A binder for this site has to satisfy two kinds of chemistry at once. The surface is mostly helical, and on it leucines, methionines and a tyrosine lie among aspartates, arginines and a lysine. Greasy side chains need somewhere to bury, yet charged neighbours sit close by, ready to reward a matching partner or punish a poor one. The target is an HTH marR-type domain-containing protein from Secundilactobacillus collinoides, and the binder is a nanobody. Every structure and every verdict here was computed; none was measured.

The target chain: MDISRLIRNLNIVVRTLKRQINGPMNKLGLNDSNYYMVLRVYDQPGITQEELSMDMKRERSLVTKSVNKLIKSNWIKVKNDDTDKRVLHLYPTELAREHHTELMGILRDNNETGLEMLTSTEKTMFLQLLQKITDAMDDRP

The starting nanobody: DVQLQASGGGSVQAGGSLRLSCVASQNLDYFFHFGWYRQVPGSQRERVALIIDDSGTYAGSVEGRFTISRDNAKNSIYLQMNNLKPEDSAVYYCRAERFGSYWGQGTQVTVSS

A model of the two together, with the target as the first chain:
């Protein structure tokens, strides 16, 4: 298999899936890069910004920029830790709670249409193979 | 608040069997997938098994000996471990994935020759 063709095809898949998510997410002032953070903080109120960065497997500076935008747009609120002021705890806002069902609906709709050319069995196999590859390439999935 | 509780570890002779259980505080459909990982002190955690829906995959070192399964009615993920070897001795952790990883507390498996 030609590695450059593999990279090109993976980029097409990623770009297409991101475009599909961005459509509905942009109407909420979110995008394919930050909606995940809103949902992660909703699932674990009080998660630290460091924990979120490690969980996202993203450069810390990019996560910080995204968190700051989410705070400014009132999707997330922040508290300093009681004992270490450098530690930031993140919490969902009322806006996040009000739109949670809608955000989950957007993801559910995209799961149904994002890879619709694959059968259910093929989707499961694709996801299993992708997870096997990413686990081998990265210590933290 | 999501919690996973792992149990079923213990000591067993080589060739023996154990069944690990992981009980989730949420319905299993809340999560995207589950796995079992193991760790020997001083090493990184390694994936032993992964289940997406009802389809399991395994590390080569345990394939044919271990089986991951789920029971939605009991909110539980299982790891059936057969023909255990001393090199399977480790702390075993269950993991659930949803917009991030949730880990159970470890359960020790010790296999003596």
């Amino acid at each position: 298999m030609d590695i450059s063709r593999l990279i090109r095809n993976l980029n097409i898949v990623v770009r297409t899936l991101k475009r599909q998510i961005n459509g509905p997410m942009n109407k909420l002032g979110l995008n394919d890069s930050n909606y995940y953070m809103v949902l992660r903080v909703y699932d674990q109120p009080g998660i630290t910004q460091e924990e979120l960065s490690m969980d996202m497997k993203r450069e810390r500076s990019l996560v910080t920029k995204s968190v700051n935008k989410l705070i400014k747009s009132n999707w997330i609120k922040v508290k300093n830790d009681d004992t270490d002021k450098r530690v930031l705890h993140l919490y969902p806002t009322e806006l996040a709670r009000e739109h949670h069902t809608e955000l989950m609906g957007i993801l559910r709709d995209n799961n149904e249409t994002g890879l619709e050319m694959l059968t259910s069995t093929e989707k499961t196999m694709f996801l299993q193979l992708l997870q096997k590859i990413t686990d081998a390439m990265d210590d933290r999935p | 608040d999501v919690q996973l509780q792992a149990s079923g570890g213990g000591s067993v002779q080589a060739g023996g069997s154990l069944r690990l259980s992981c009980v989730a505080s949420q319905n299993l459909d809340y999560f995207f997938h589950f796995g079992w990982y193991r760790q020997v002190p001083g090493s990184q955690r390694e994936r032993v098994a992964l289940i997406i829906d009802d389809s399991g995959t395994y590390a080569g070192s345990v394939e044919g000996r271990f089986t991951i399964s789920r029971d939605n009615a009991k909110n539980s993920i299982y790891l059936q471990m057969n023909n255990l070897k001393p090199e399977d001795s480790a702390v075993y952790y269950c993991r659930a994935e949803r917009f991030g990883s949730y880990w159970g507390q470890g359960t020790q498996v010790t296999v003596s020759s």

Numbers run sequentially along each chain, not in an antibody scheme. In the starting model, the binder's Phe99, in CDR3, packed against target Tyr36, Leu39, Arg40, Met104 and Leu107, while its backbone hydrogen bonded to Tyr36 and Arg40. Beside it, binder Arg98 paired with target Asp43. CDR2 lay along target Thr124, Leu127, Gln128 and Gln131, and framework Arg47 formed a salt bridge with target Asp135. This was the first working design.

The first mutant carried two CDR2 replacements, Asp53Trp and Ser55Arg. Together they were predicted to be severely damaging, so the working design stood. Asp53 had only grazed target Thr124, while the backbone of Ser55 had hydrogen bonded to Gln128. The mutant could not be placed with confidence. Two much larger side chains side by side may have been too bulky here, though the pair cannot be split.

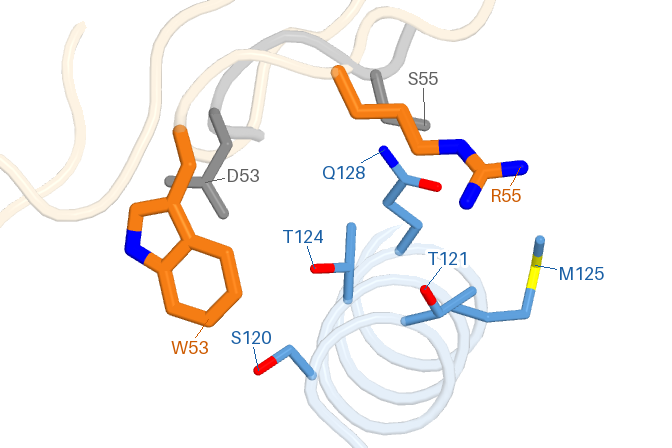
Asp53Trp and Ser55Arg near target Thr124, Met125 and Gln128, with the old side chains in gray, the new ones in orange and the target's residues in blue. Throughout, dashed lines are the polar contacts of just the one model drawn; some don't hold up in repeat predictions, and the text doesn't count them.

Next came two CDR3 replacements, Arg98Tyr and Ser101Asn. The predicted effect was strongly negative, and the working design was kept. Arg98 had held a salt bridge to target Asp43; Ser101 had only skimmed Arg40 and Asp55. Tyrosine is uncharged, so losing the charge pairing with Asp43 probably contributed. No dependable placement emerged to show what replaced it.

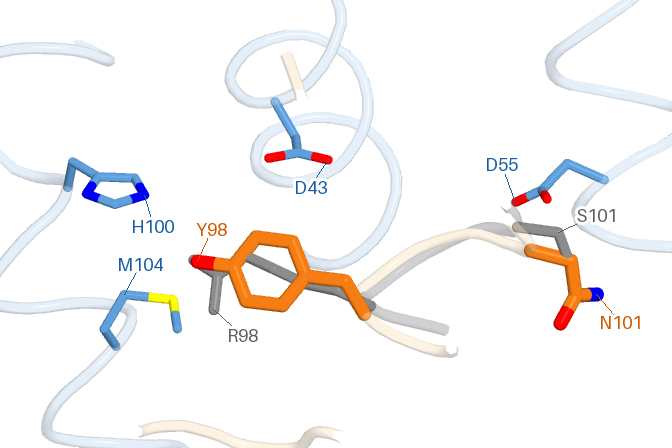
Arg98Tyr and Ser101Asn near target Asp43, Asp55, His100 and Met104.

The third mutant paired Phe99Tyr with Tyr102Pro, both in CDR3. This, too, was predicted to be heavily damaging, and nothing was carried forward. Tyr102 had hydrogen bonded to target Arg40, and proline has no polar side chain with which to do so. That is a likely part of the loss, but the model gave no trustworthy pose, and Phe99Tyr may have mattered as well.

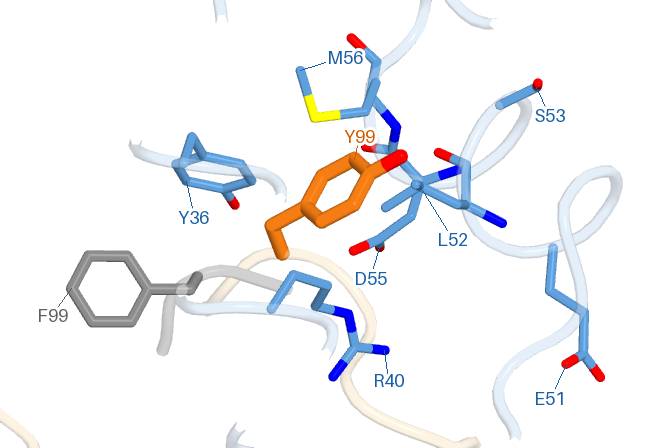
Phe99Tyr, laid onto the earlier design's pose, near target Tyr36, Arg40 and Asp55.

Ser55Thr in CDR2 and Glu97Tyr in CDR3 were then combined. The prediction was again much worse than the working design, which remained in place. On paper these looked like modest risks: Ser55 touched Gln128 through its backbone, and Glu97 scarcely met target Tyr36. The contacts do not explain so large a loss.

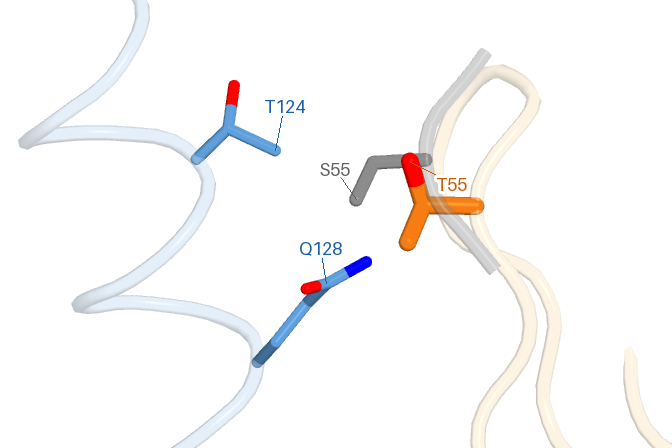
Ser55Thr near target Thr124 and Gln128.

The following mutant had His33Met in CDR1 and Phe99Glu in CDR3. It was predicted to be damaging, though less drastically, and was set aside. His33 had made only slight contact with target Gln131. Phe99 was the more exposed choice: glutamate puts a negative charge among greasy residues and near Asp43, which plausibly hurt. The resulting arrangement was too uncertain to read.

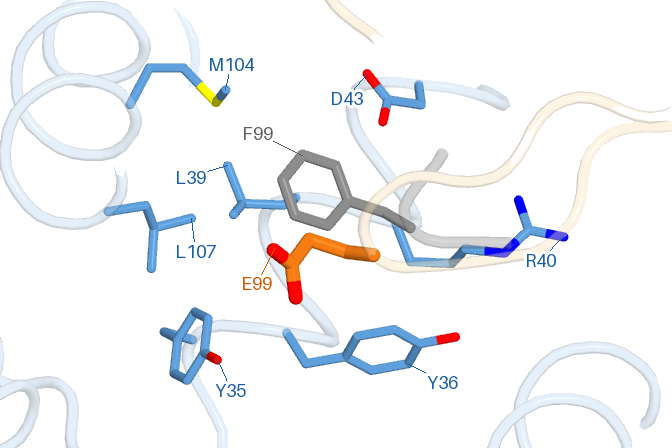
Phe99Glu near target Tyr36, Leu39, Asp43, Met104 and Leu107.

Leu50Thr in CDR2 was joined by Gly100Gln in CDR3. The predicted effect was strongly negative, and the working design did not change. Leu50 had packed on target Gln128 and Gln131, and the backbone of Gly100 had hydrogen bonded to Tyr36. Glycine has no side chain, so glutamine brought new bulk to a close contact, a possible reason for the failure. The model offered no settled interface to confirm it.

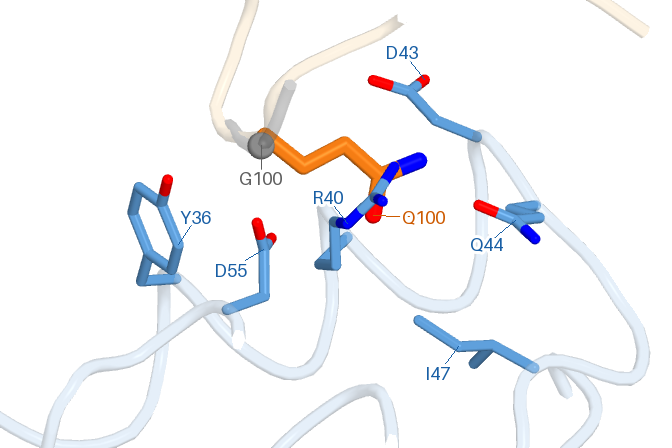
Gly100Gln, laid onto the earlier design's pose, near target Tyr36, Arg40, Asp43 and Asp55.

Tyr30Arg in CDR1 and Ile52Leu in CDR2 made the next pair. It was predicted to be damaging, and the working design held. Yet the contacts looked respectable: Arg30 exchanged tyrosine's hydrogen bond to target Asp43 for a salt bridge, and Leu52 packed on the same Thr124, Leu127 and Gln128 as isoleucine had. Nothing in that list accounts for the loss.

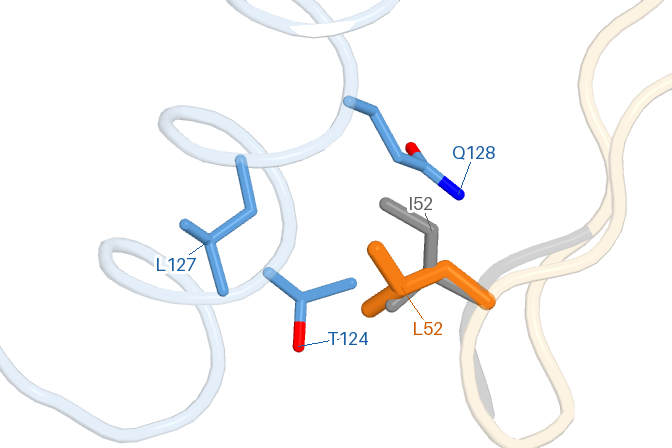
Ile52Leu near target Thr124, Leu127 and Gln128.

Another CDR3 pair followed, Phe99Ile with Tyr102Glu. It was predicted to be highly damaging and was dropped. Isoleucine is greasy but has no aromatic ring, which may matter against Tyr36 and its neighbours. Glutamate also removed the tyrosine that had bonded to target Arg40. With no reliable pose, the two effects stay entangled.

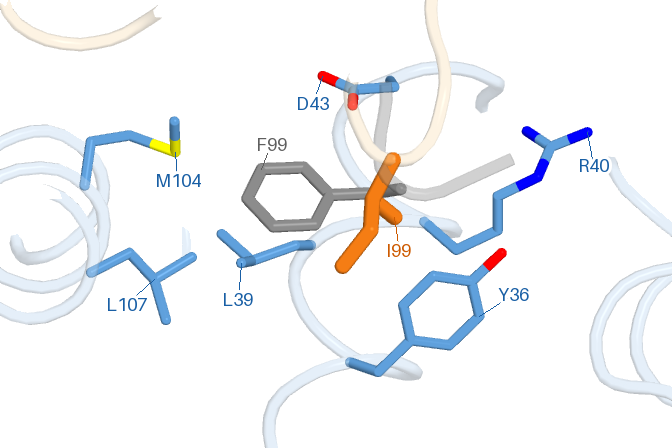
Phe99Ile near target Tyr36, Leu39, Arg40, Met104 and Leu107.

Tyr30Phe and Phe99Tyr came next. The mutant was predicted to be worse than the working design, which stayed put. Phe30 lost the hydrogen bond to target Asp43 and packed on Arg108 instead. Tyr99 still packed on all five of phenylalanine's neighbours, but its backbone bond to Arg40 was gone, as was Gly100's to Tyr36. Adding a polar hydroxyl to a mostly greasy contact may have been costly.

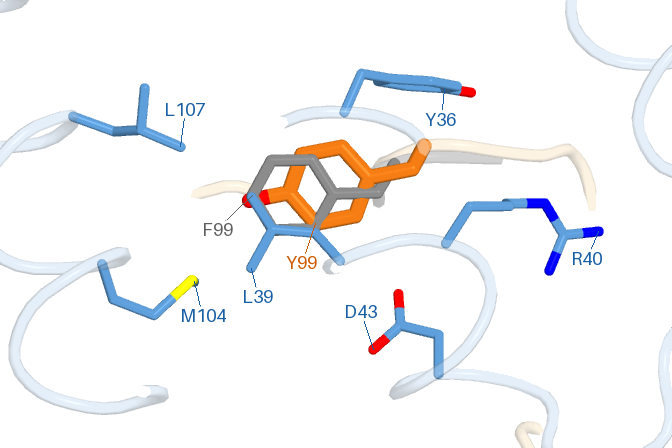
Phe99Tyr near target Tyr36, Leu39, Arg40, Met104 and Leu107.

The next mutant combined His33Phe in CDR1 with Ser101Thr in CDR3. Together they were predicted to be advantageous, a plain gain, and both entered the working design. Phe33 now packed on target Gln131, where histidine had only brushed it. Thr101 still made just light contact with Asp55, while neighbouring Tyr102 began packing on Arg40. The larger, less polar ring at 33 is a reasonable source of the gain, but threonine's share is unknown.

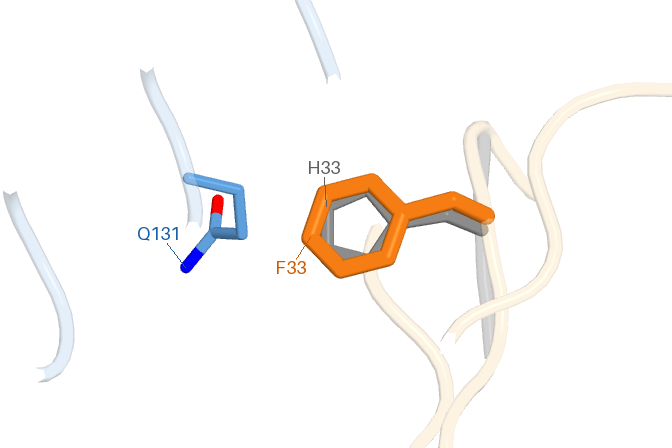
His33Phe near target Gln131.

On this new background, Ser55Thr was paired with Phe99Val. The predicted effect was negative, and the working design was retained. Thr55 kept its backbone bond to Gln128 and added packing on Thr124. Val99, however, reached only Tyr36 and Leu39 and lost both backbone bonds. New contacts from binder Val2 to Asp43 did not compensate. Valine's smaller side chain probably left too little packing.

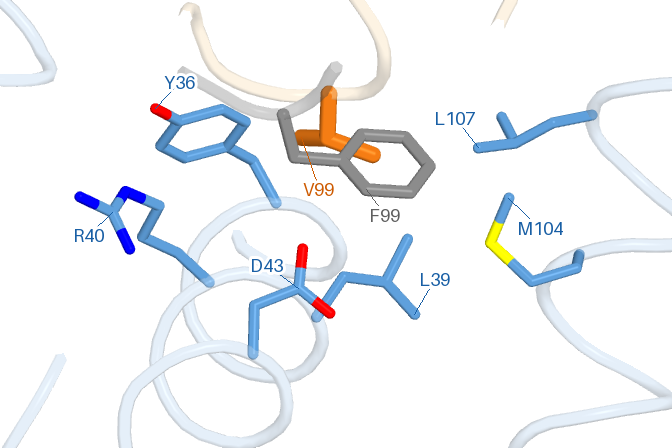
Phe99Val near target Tyr36, Leu39, Arg40, Met104 and Leu107.

Arg98Asn and Phe99Tyr then changed neighbouring CDR3 positions. The mutant was predicted to be damaging and went no further. Asn98 still hydrogen bonded to target Asp43, but without arginine's positive charge there was no salt bridge, a likely cost. Tyr99 kept most of its packing but lost its contact with Arg40 and both backbone bonds.

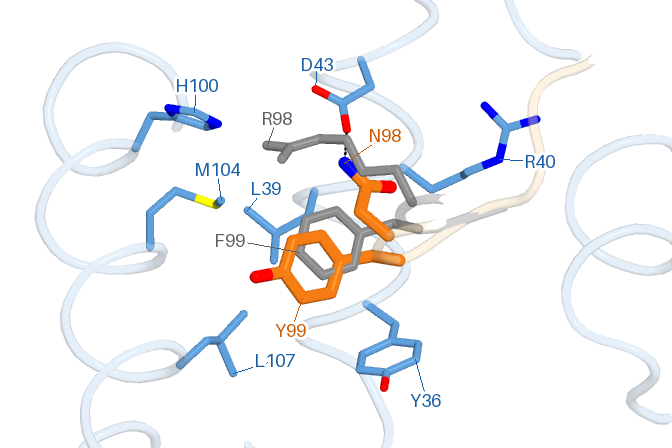
Arg98Asn and Phe99Tyr near target Tyr36, Leu39, Arg40, Asp43 and Met104.

Thr57Gln in CDR2 was tested alongside Phe99Thr. It, too, was predicted to be worse, leaving the working design unaltered. Gln57 lost threonine's hydrogen bond to target Gln128 and hardly met it. Thr99 gained a hydrogen bond to Asp43 but packed only on Tyr36 and Leu39. A small, polar side chain seems a weak substitute for phenylalanine's greasy ring.

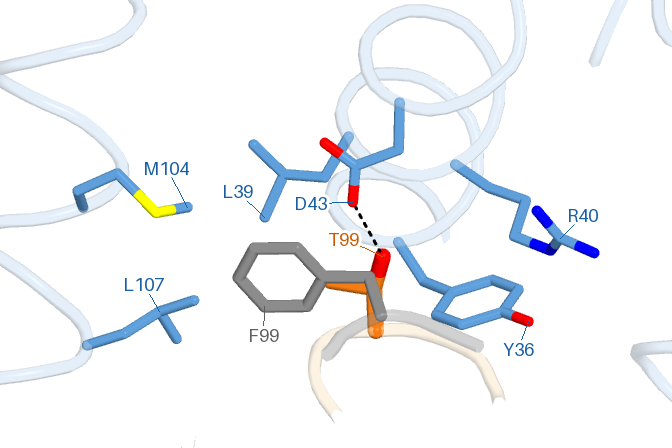
Phe99Thr near target Tyr36, Leu39, Asp43, Met104 and Leu107.

Two CDR2 replacements followed, Leu50Val and Ser55Leu. As a pair they were predicted to be strongly advantageous, and both were carried forward. Leu55 kept the backbone bond to Gln128 and packed on target Thr124 and Met125, where serine had not. Val50 gave up packing on Gln131 but gained a backbone bond to Gln128. Nearby, Arg47 bonded to Gln128 and Asp53 to Thr124. Leucine's extra greasy surface against Met125 probably helped, though valine may deserve part of the credit.

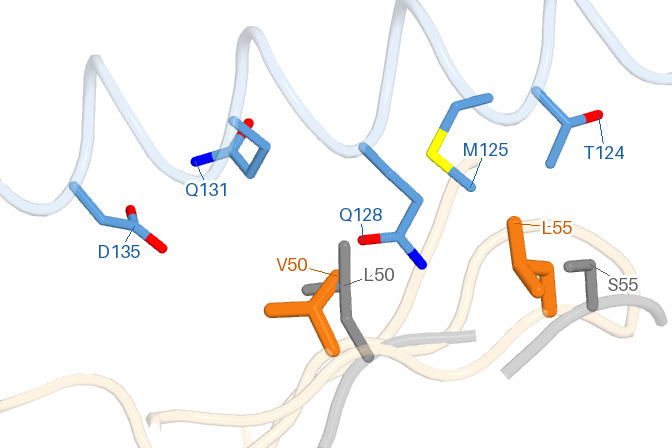
Leu50Val and Ser55Leu near target Thr124, Met125, Gln128 and Gln131.

Phe99Trp and Thr101Tyr enlarged two CDR3 side chains. The mutant was predicted to be severely damaging, so the working design survived. Trp99 touched all five of phenylalanine's packing partners, and Tyr101 even gained a hydrogen bond to Gln131. But the backbone bonds from 99 and Gly100 disappeared. The added size may have disturbed that close fit.

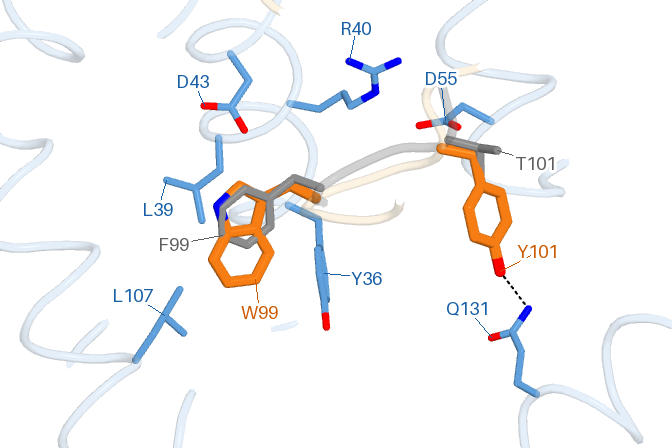
Phe99Trp and Thr101Tyr near target Tyr36, Leu39, Asp55, Leu107 and Gln131.

The last mutant combined Val50Leu with Asp53Gly, both in CDR2. The predicted effect was strongly negative, and neither was adopted. Leu50 recovered packing on Gln131 but lost the backbone bond to Gln128. Gly53, having no side chain, could not keep aspartate's bond to Thr124, a plausible part of the cost. Arg47 also lost Gln128 and again sat near like-charged Lys132.

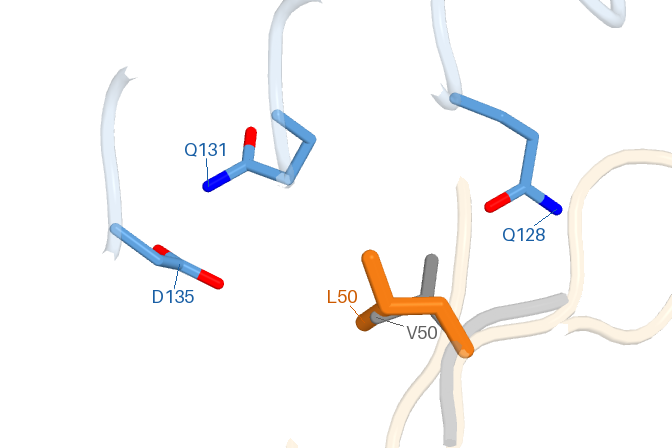
Val50Leu near target Gln128, Gln131 and Asp135.

The overall best design was therefore the start plus His33Phe, Ser101Thr, Leu50Val and Ser55Leu, predicted to be far better than where it began.

The final nanobody: DVQLQASGGGSVQAGGSLRLSCVASQNLDYFFFFGWYRQVPGSQRERVAVIIDDLGTYAGSVEGRFTISRDNAKNSIYLQMNNLKPEDSAVYYCRAERFGTYWGQGTQVTVSS

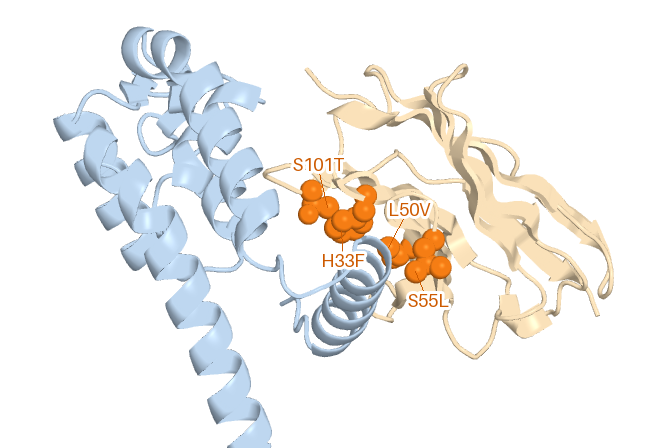
The whole final complex, with the target in pale blue, the binder in pale orange and the changed side chains as orange spheres.

So what did this target want, as far as the predictions go? They favored phenylalanine at 99, set among Tyr36, Leu39, Arg40, Met104 and Leu107. Tyrosine, tryptophan, isoleucine, valine, threonine and glutamate all appeared there in losing mutants, always with a second replacement, so the pattern is strong but never isolated. They favored a positive charge at 98 facing Asp43, and keeping Gly100 and Tyr102 beside them, with the same caution about paired edits. In CDR2, leucine at 55 suited Thr124 and Met125 when valine sat at 50, while aspartate at 53 could bond Thr124. Phenylalanine at 33 offered a greasy face to Gln131, and Arg47, never varied, paired with Asp135. The things to avoid were polar, charged, undersized or oversized substitutes at 99, and loss of the positive charge at 98. A good contact list alone was no guarantee: Tyr30Arg with Ile52Leu kept its contacts and still lost.